The site on the endolytic peptidoglycan transglycosylase RlpA of Candidatus Paracaedibacteraceae bacterium 'Lake Konstanz' poses a mixed chemical problem: a largely nonpolar helix adjoins an acidic loop and strands bearing both charges. The binder that must span them is a 92-residue, three-helix minibinder. All structures and binding effects described here are computed, not measured.

Target sequence: MIMNILRSMKLYSGQLSYLLLICSVFLIGCEEPDIEDRVDFCRGRNDAYFVGGTWAQYSIYGKTYTPQKCYYYDQIGTSSWYGADFHGKKTASGQTYNQHKLTAAHRTLPIPSLIKVTNLKNKKTVVVLVTDRGPYVPGKSTRILDLSRAAFLKIATDPGEGVLQVRVQVLEDETLQLIKKMNPKMSSGR

Starting binder: SDYNPSRRGRRIIRRFTRRFDLAVDILDKFKEDTEKVKDKKEKKEQEKQVKFTKEVLIMLSKAYFEKLAKKLSKEDREVFLERYEDLLLLVQ

Modelled complex:
């Protein structure tokens, strides 16, 4: 009935295709075997580049963290921001934390990498450079990221909230372009 | 990552999220095409169809969520529910 009503409308042919596409996305997903039968999502992706010793496995508070081999990441969690007393301190990348720059800390993402951070409540986004390790929270936590103050303020609904619900996605192509600029021998090896 | 579902839980949440994102992209494309409609009466009618399409997206995503959630432990299912509710914020 609803499909027949939509089909009869003069504007119909384009609008029907949007609805049918959405229906097929979910119907195919319900019938599809588990894609996880395939090998690791890093297979066939570029190997990550790391500055300094940031490639090394490390342990904090009895937990072991293994930096990720590739530029694939798409996770939802929470983000806070660096306290004001961290301004001017050295990060894992060797760069100085500057609260006015668009940067982030992550426990296992390659350093450097560019990430898109989306506030789920308002859909605002910011692109930031991962320059540091952390945050480190004892026990179970949804906290996956700490933003610089400038980055946090760009996407916060209310700066007083202190914590955002975020989606974090690595921007592989943009990261590779950045690394090419930082390492001219990759450029010359073309 | 410090995100805490099991390996199977993470795989299922990722599978759901990918499909959900595809559906949202399609809805957003429909919204963009609707903004391009010049005739005011035609545009108003098409906006009603965008709203209906959004409602169908939400309904079908819930069915897909429930199907995948049955494959998870109680603990992983609770985390998946929280993630689904967060993802629904993207459909506004």
């Amino acid at each position: 009935m609803i499909m027949n009503i939509l089909r009869s409308m003069k504007l119909y042919s384009g609008q029907l295709s949007y609805l049918l596409l959405i229906c097929s996305v979910f119907l195919i997903g319900c019938e599809e075997p588990d894609i996880e039968d395939r090998v690791d999502f890093c297979r066939g992706r570029n190997d990550a580049y790391f500055v300094g010793g940031t490639w090394a496995q490390y342990s904090i508070y009895g937990k072991t963290y293994t930096p990720q081999k590739c530029y694939y990441y798409d996770q939802i969690g929470t983000s806070s921001w660096y306290g004001a007393d961290f301004h001017g301190k050295k990060t894992a990348s060797g760069q100085t934390y500057n609260q006015h720059k668009l940067t982030a800390a992550h426990r296992t993402l390659p350093i450097p990498s560019l990430i898109k951070v989306t506030n789920l409540k308002n859909k605002k986004t910011v692109v930031v450079l991962v320059t540091d390790r952390g945050p480190y929270v004892p026990g179970k936590s949804t906290r996956i990221l700490d933003l610089s103050r400038a980055a946090f303020l760009k996407i916060a609904t209310d700066p007083g909230e202190g914590v955002l619900q975020v989606r974090v996605q690595v921007l592989e192509d943009e990261t590779l372009q950045l690394i090419k600029k930082m390492n001219p021998k990759m450029s010359s090896g073309r | 990552s410090d995100y805490n579902p099991s390996r199977r839980g993470r795989r299922i949440i990722r599978r759901f999220t990918r499909r959900f994102d595809l559906a949202v992209d399609i809805l957003d494309k429909f919204k963009e095409d609707t903004e391009k409609v010049k005739d005011k009466k035609e545009k108003k009618e098409q906006e009603k169809q965008v709203k209906f399409t959004k409602e169908v997206l939400i309904m079908l995503s819930k069915a897909y969520f429930e199907k995948l959630a049955k494959k998870l432990s109680k603990e992983d299912r609770e985390v998946f529910l929280e993630r689904y509710e967060d993802l629904l914020l993207l459909v506004q």

Each variant is compared with the working design, the best binder up to that point.

## Variant 1: F30H/L60E

Binder Phe30 rests on the target's Gln15 and Tyr18, and binder Leu60 on its Cys23 and Phe26. The F30H/L60E variant is predicted to keep about the same affinity and is not adopted. It cannot be placed reliably on the target, so the tie says little about tolerance for polar groups here.

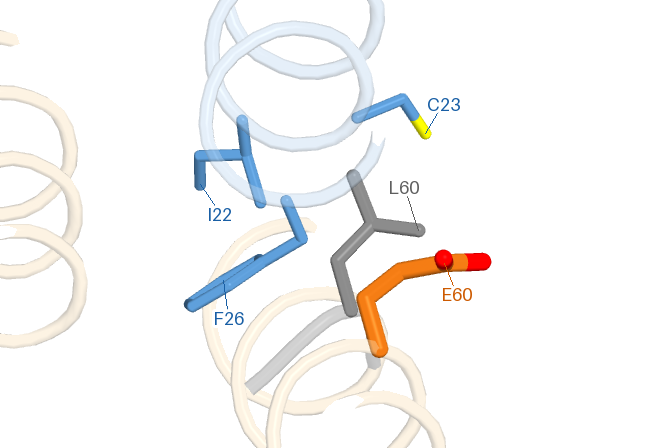
L60E beside target Ile22, Cys23 and Phe26, with the old side chain gray, the new one orange and target residues blue. In every panel, a dashed line is a polar contact in that particular model; only those that persist from model to model count as bonds in the text.

## Variant 2: A23R/K67R

Binder Ala23 touches target Ile22 and Phe26, while binder Lys67 hydrogen-bonds to the backbone of target Cys30. The modelled hold with A23R/K67R is looser. No reliable binding geometry emerges, although a long, charged arginine plausibly suits the nonpolar surroundings of position 23 poorly.

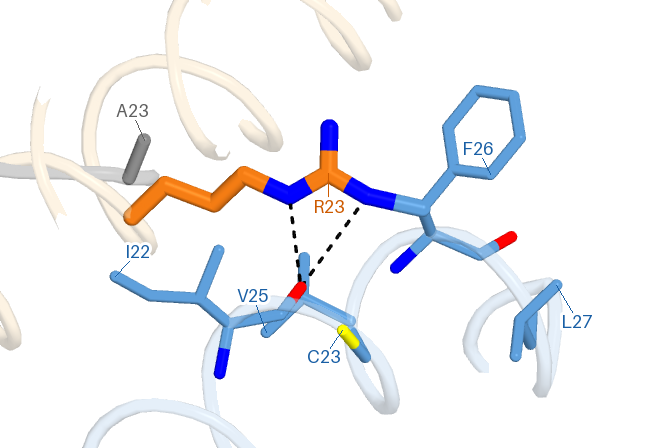
A23R with target Ile22, Val25 and Phe26.

## Variant 3: L27F/D86N

Binder Leu27 grazes target Ile22; binder Asp86 lies against target Leu120 and hydrogen-bonds to Gln165. Introducing L27F/D86N greatly raises predicted affinity, and this becomes the working design.

The binder shifts on the target. Phe27 still only grazes Ile22, but Asn86 now hydrogen-bonds to target Gln75 and packs against Ile76. Binder Pro5 and Arg10 reach target Tyr72, while binder Leu87 and Leu89 lose contacts. The gain may reflect this reseating and cannot be assigned to either replacement alone.

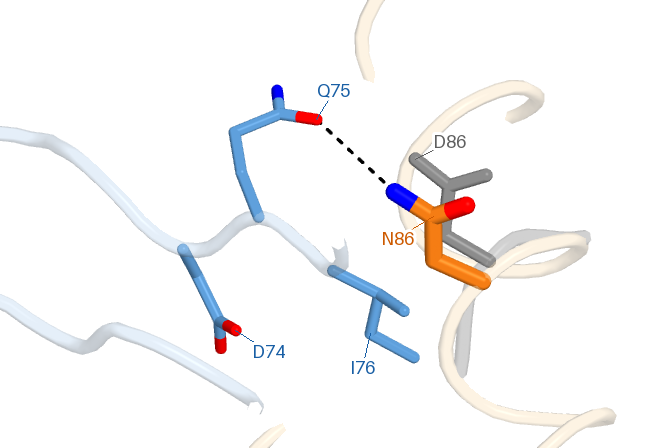
D86N near target Asp74, Gln75 and Ile76, with the old binder superposed on the new pose.

## Variant 4: F30M/R83Q

Binder Phe30 contacts target Gln15 and Tyr18. Binder Arg83 forms a salt bridge with target Asp74 and a hydrogen bond to Tyr72. The F30M/R83Q variant suffers a large predicted loss of affinity. Met30 retains both partners, whereas neutral Gln83 only hydrogen-bonds to Asp74, making the lost charge pair and Tyr72 bond the likelier cause.

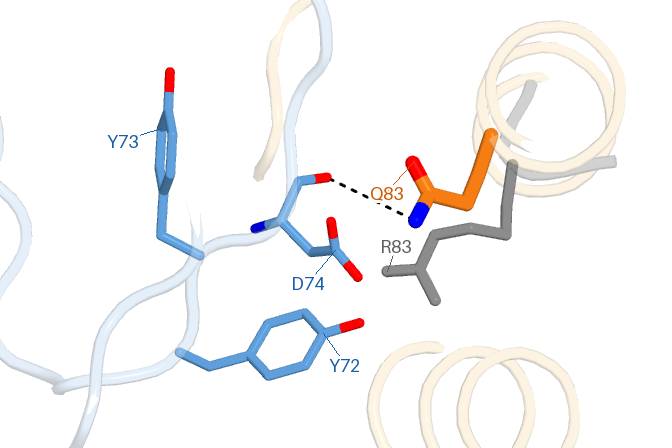
R83Q with target Tyr72 and Asp74.

## Variant 5: R15W/I26F

Binder Arg15 touches target Glu32 and pairs with Asp34; binder Ile26 sits against target Tyr18, Leu21 and Ile22. With R15W/I26F, the computed hold is looser. Trp15 lies on target Gly29, Pro33 and Ile35, and Phe26 of the binder trades Tyr18 for Val25. The new aromatic packing apparently fails to repay the contacts surrendered.

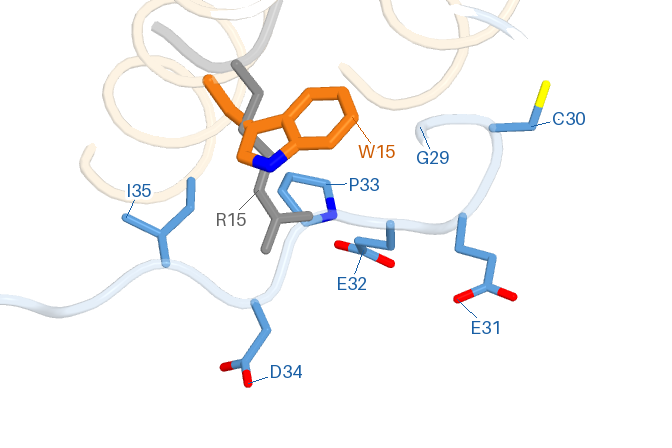
R15W along the target segment from Gly29 to Ile35.

## Variant 6: N4I/R7K

Binder Asn4 skims target Cys70, and binder Arg7 forms salt bridges with target Glu36 and Asp40. Introducing N4I/R7K raises predicted affinity, and both replacements enter the working design. Ile4 packs against target Gln68 and Cys70, while Lys7 gives up both bridges. Added nonpolar contact may outweigh charge pairs that water can readily replace, though the two effects are not separated.

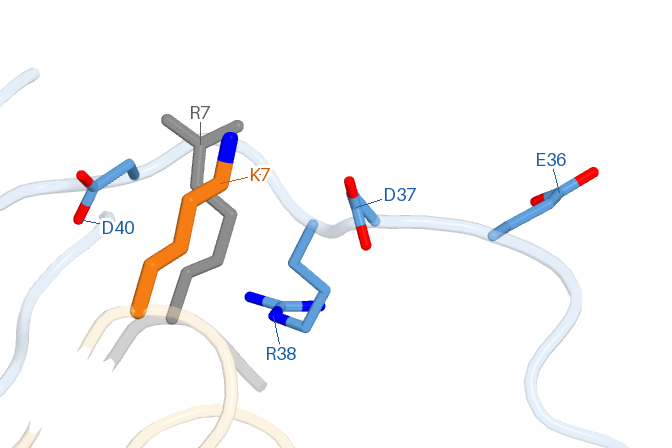
R7K near target Glu36, Arg38 and Asp40.

## Variant 7: R14K/R83Q

Binder Arg14 pairs with target Glu172 close to the like-charged Arg38, and binder Arg83 engages target Asp74 and Tyr72. The R14K/R83Q variant loses affinity in the prediction. Lys14 preserves the Glu172 bridge and touches Tyr72, while Gln83 again lacks the charge pair with Asp74. Suspicion falls on R83Q, shared with variant 4.

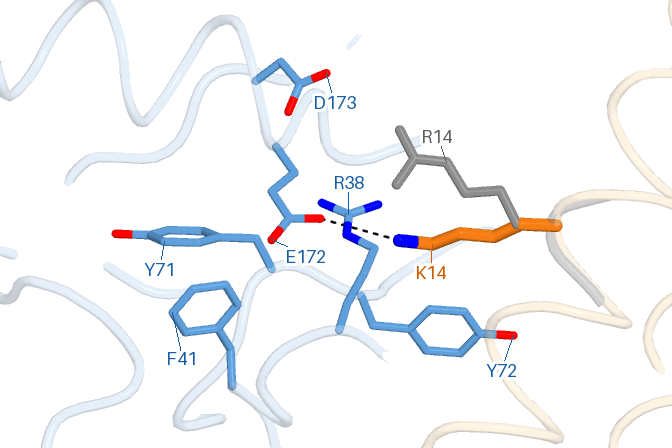
R14K among target Arg38, Tyr72 and Glu172.

## Variant 8: L57I/L90S

Binder Leu57 contacts target Ile22. Binder Leu90 leans on target Arg167 and hydrogen-bonds through its backbone to Lys123. The expected hold after L57I/L90S is looser. Ile57 still meets Ile22, but Ser90 barely reaches Lys123 and leaves Arg167, suggesting that serine is too small to secure this edge.

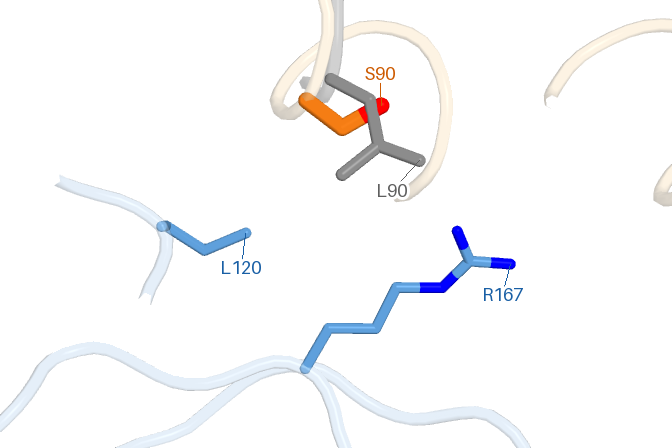
L90S with target Leu120 and Arg167.

## Variant 9: R19K/F30M

Binder Arg19 lies along target Val25, Ile28 and Gly29 and pairs with Glu32; binder Phe30 covers target Gln15 and Tyr18. Introducing R19K/F30M leaves predicted affinity about level, so the working design stands. Lys19 loses the salt bridge but keeps Val25 and hydrogen-bonds to the Ile28 backbone, perhaps in compensation. Met30 preserves both contacts.

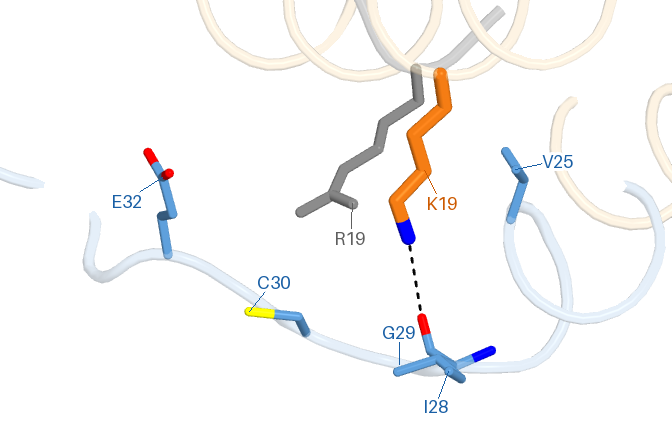
R19K with target Val25, Ile28 and Glu32.

## Variant 10: F30M/K48E

Binder Phe30 rests on target Gln15 and Tyr18, while binder Lys48 has no persistent partner on the target. The F30M/K48E variant keeps roughly the same computed affinity and is not retained. Glu48 also stays clear of the target, and Met30 again substitutes for the ring, strengthening the case against R83Q in variant 4.

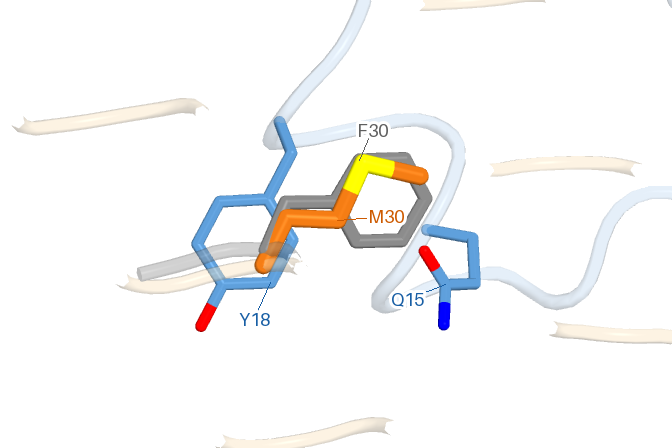
F30M against target Gln15 and Tyr18.

## Variant 11: R19K/V56L

Binder Arg19 spans target Val25, Ile28, Gly29 and Glu32, and binder Val56 touches target Leu19. The modelled hold with R19K/V56L is neither tighter nor looser, and the working design is unchanged. Lys19 now hydrogen-bonds to the Val25 backbone, and Leu56 keeps the leucine contact. The Glu32 bridge from position 19 again seems dispensable.

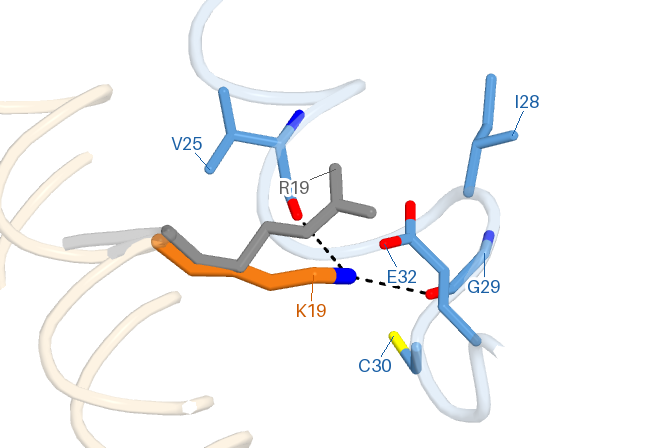
R19K near target Val25, Gly29 and Glu32.

## Variant 12: R18K/L22I

Binder Arg18 presses against the like-charged target Arg38, and binder Leu22 against target Val25. Introducing R18K/L22I has little effect on predicted affinity, and neither is kept. Lys18 has no lasting contact, so lost packing may offset relieved repulsion. Ile22 of the binder still covers Val25.

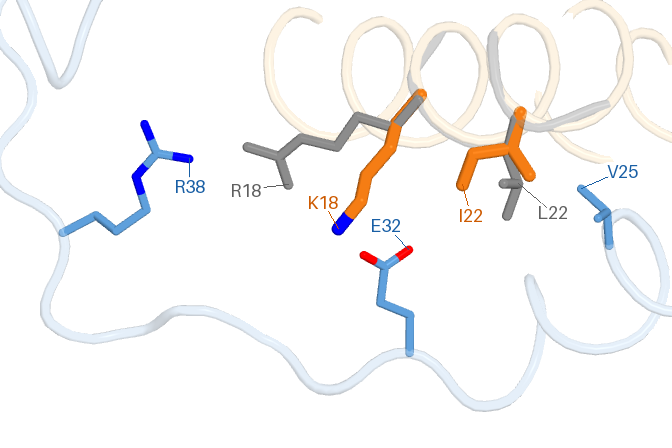
R18K and L22I with target Val25, Glu32 and Arg38.

## Variant 13: R10K/E42D

Binder Arg10 pairs with target Asp40 and packs against Cys42 and Tyr72; binder Glu42 touches target Leu11. The R10K/E42D variant is predicted to lose affinity. Lys10 retains only Tyr72, and Asp42 makes no stable contact. Both replacements conserve charge, which points to reach and shape as the missing qualities.

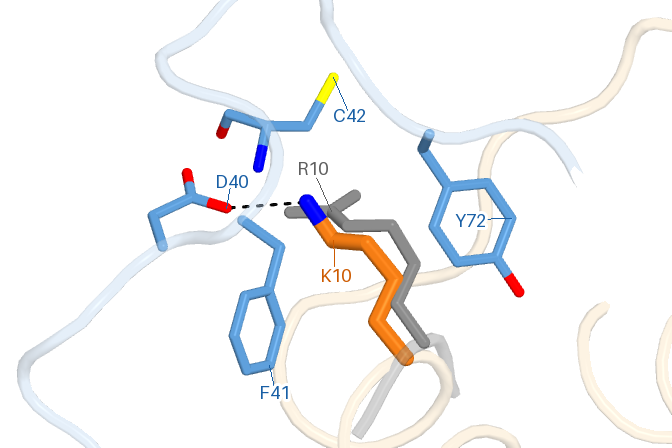
R10K with target Asp40, Cys42 and Tyr72.

## Variant 14: L57M/L87F

Binder Leu57 sits on target Ile22, and binder Leu87 brushes target Arg167. With L57M/L87F, the computed hold is looser. Met57 stays on Ile22, and Phe87 only brushes target Asp74 and Arg167. These local contacts do not explain the decline, though elsewhere binder Lys31 approaches the like-charged target Lys123.

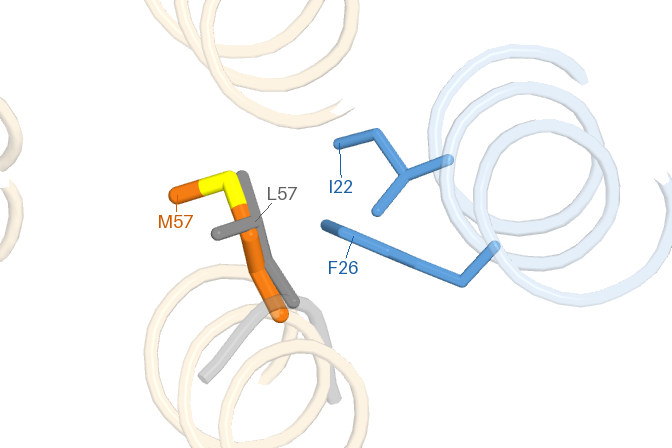
L57M beside target Ile22 and Phe26.

## Variant 15: R15M/Y64M

Binder Arg15 pairs with target Glu32, and binder Tyr64 covers target Phe26, Gly29 and Cys30. Introducing R15M/Y64M roughly maintains predicted affinity, and the variant is set aside. Met15 merely skims target Glu31, while Met64 keeps Phe26 and Cys30. Charge at position 15 thus appears optional, so tryptophan's bulk or I26F may better explain variant 5.

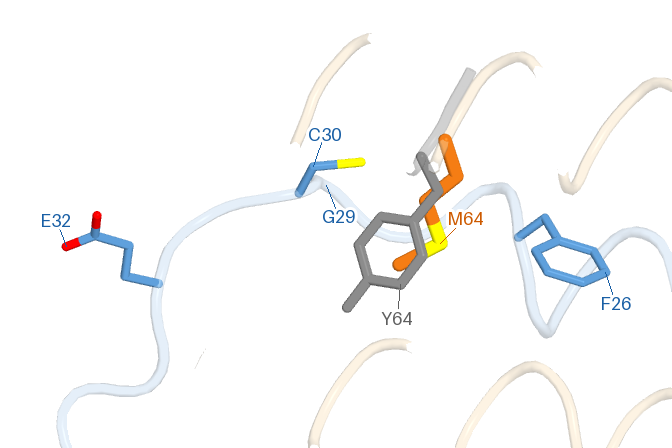
Y64M with target Phe26, Gly29 and Cys30.

## Variant 16: D21N/R83I

Binder Asp21 pairs with target Arg167, and binder Arg83 with target Asp74, also bonding to Tyr72. The D21N/R83I variant shows a large predicted loss of affinity. Its placement is too uncertain to assign contacts. Removing two complementary charges is a plausible cause, but their shares are unknown.

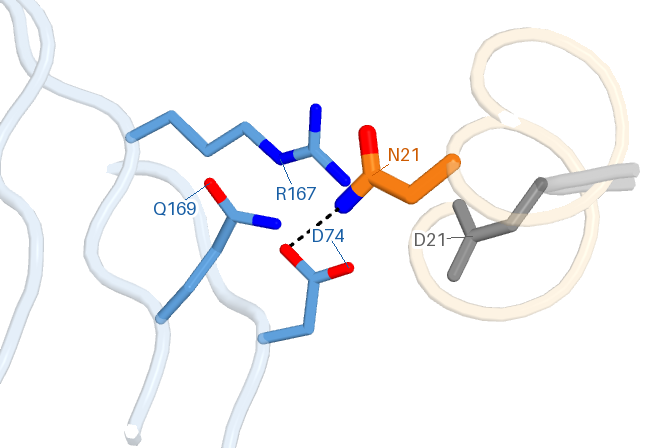
D21N near target Asp74, Arg167 and Gln169.

## The final design

The best design overall is variant 6, which carries N4I/R7K/L27F/D86N. It has a confidently modelled interface and is predicted to bind far better than the starting binder.

Final sequence: SDYIPSKRGRRIIRRFTRRFDLAVDIFDKFKEDTEKVKDKKEKKEQEKQVKFTKEVLIMLSKAYFEKLAKKLSKEDREVFLERYENLLLLVQ

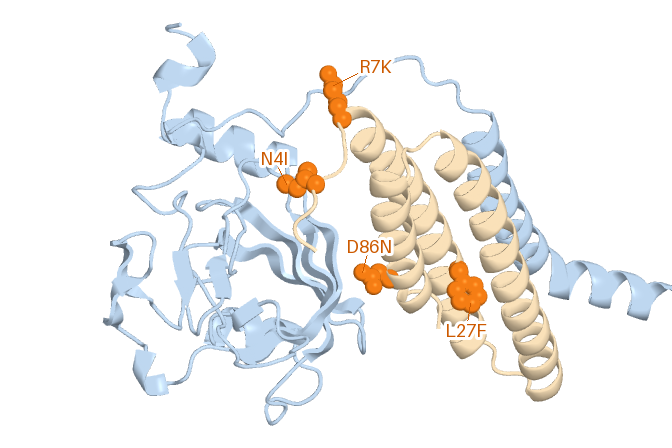
The final complex, with the target pale blue, the binder pale orange and side chains that differ from the start as orange spheres.

## What the target asks of a binder

Along the target helix from Tyr18 to Phe26, the predictions favor nonpolar side chains at binder positions 22, 23, 26, 30, 56, 57, 60 and 64. Methionine is tolerated at 30 and 64, isoleucine at 22 and leucine at 56. At the edges, they favor Ile4 against target Gln68 and Cys70, a leucine-sized residue at 90, and the shifted pose that accompanies Phe27 with Asn86.

Among charged binder residues, Arg83 facing target Asp74 and Tyr72 has the strongest support, since every variant replacing it lowers predicted affinity. Arg10 facing target Asp40 and Asp21 facing target Arg167 also appear worth keeping, whereas the salt bridges from positions 7, 15 and 19 seem expendable. The predictions argue against neutralizing position 83 and, more tentatively because all replacements come in pairs, against arginine at 23, large aromatics at 15 and 26, shorter side chains at 42 and 90, and departures from leucine at 57.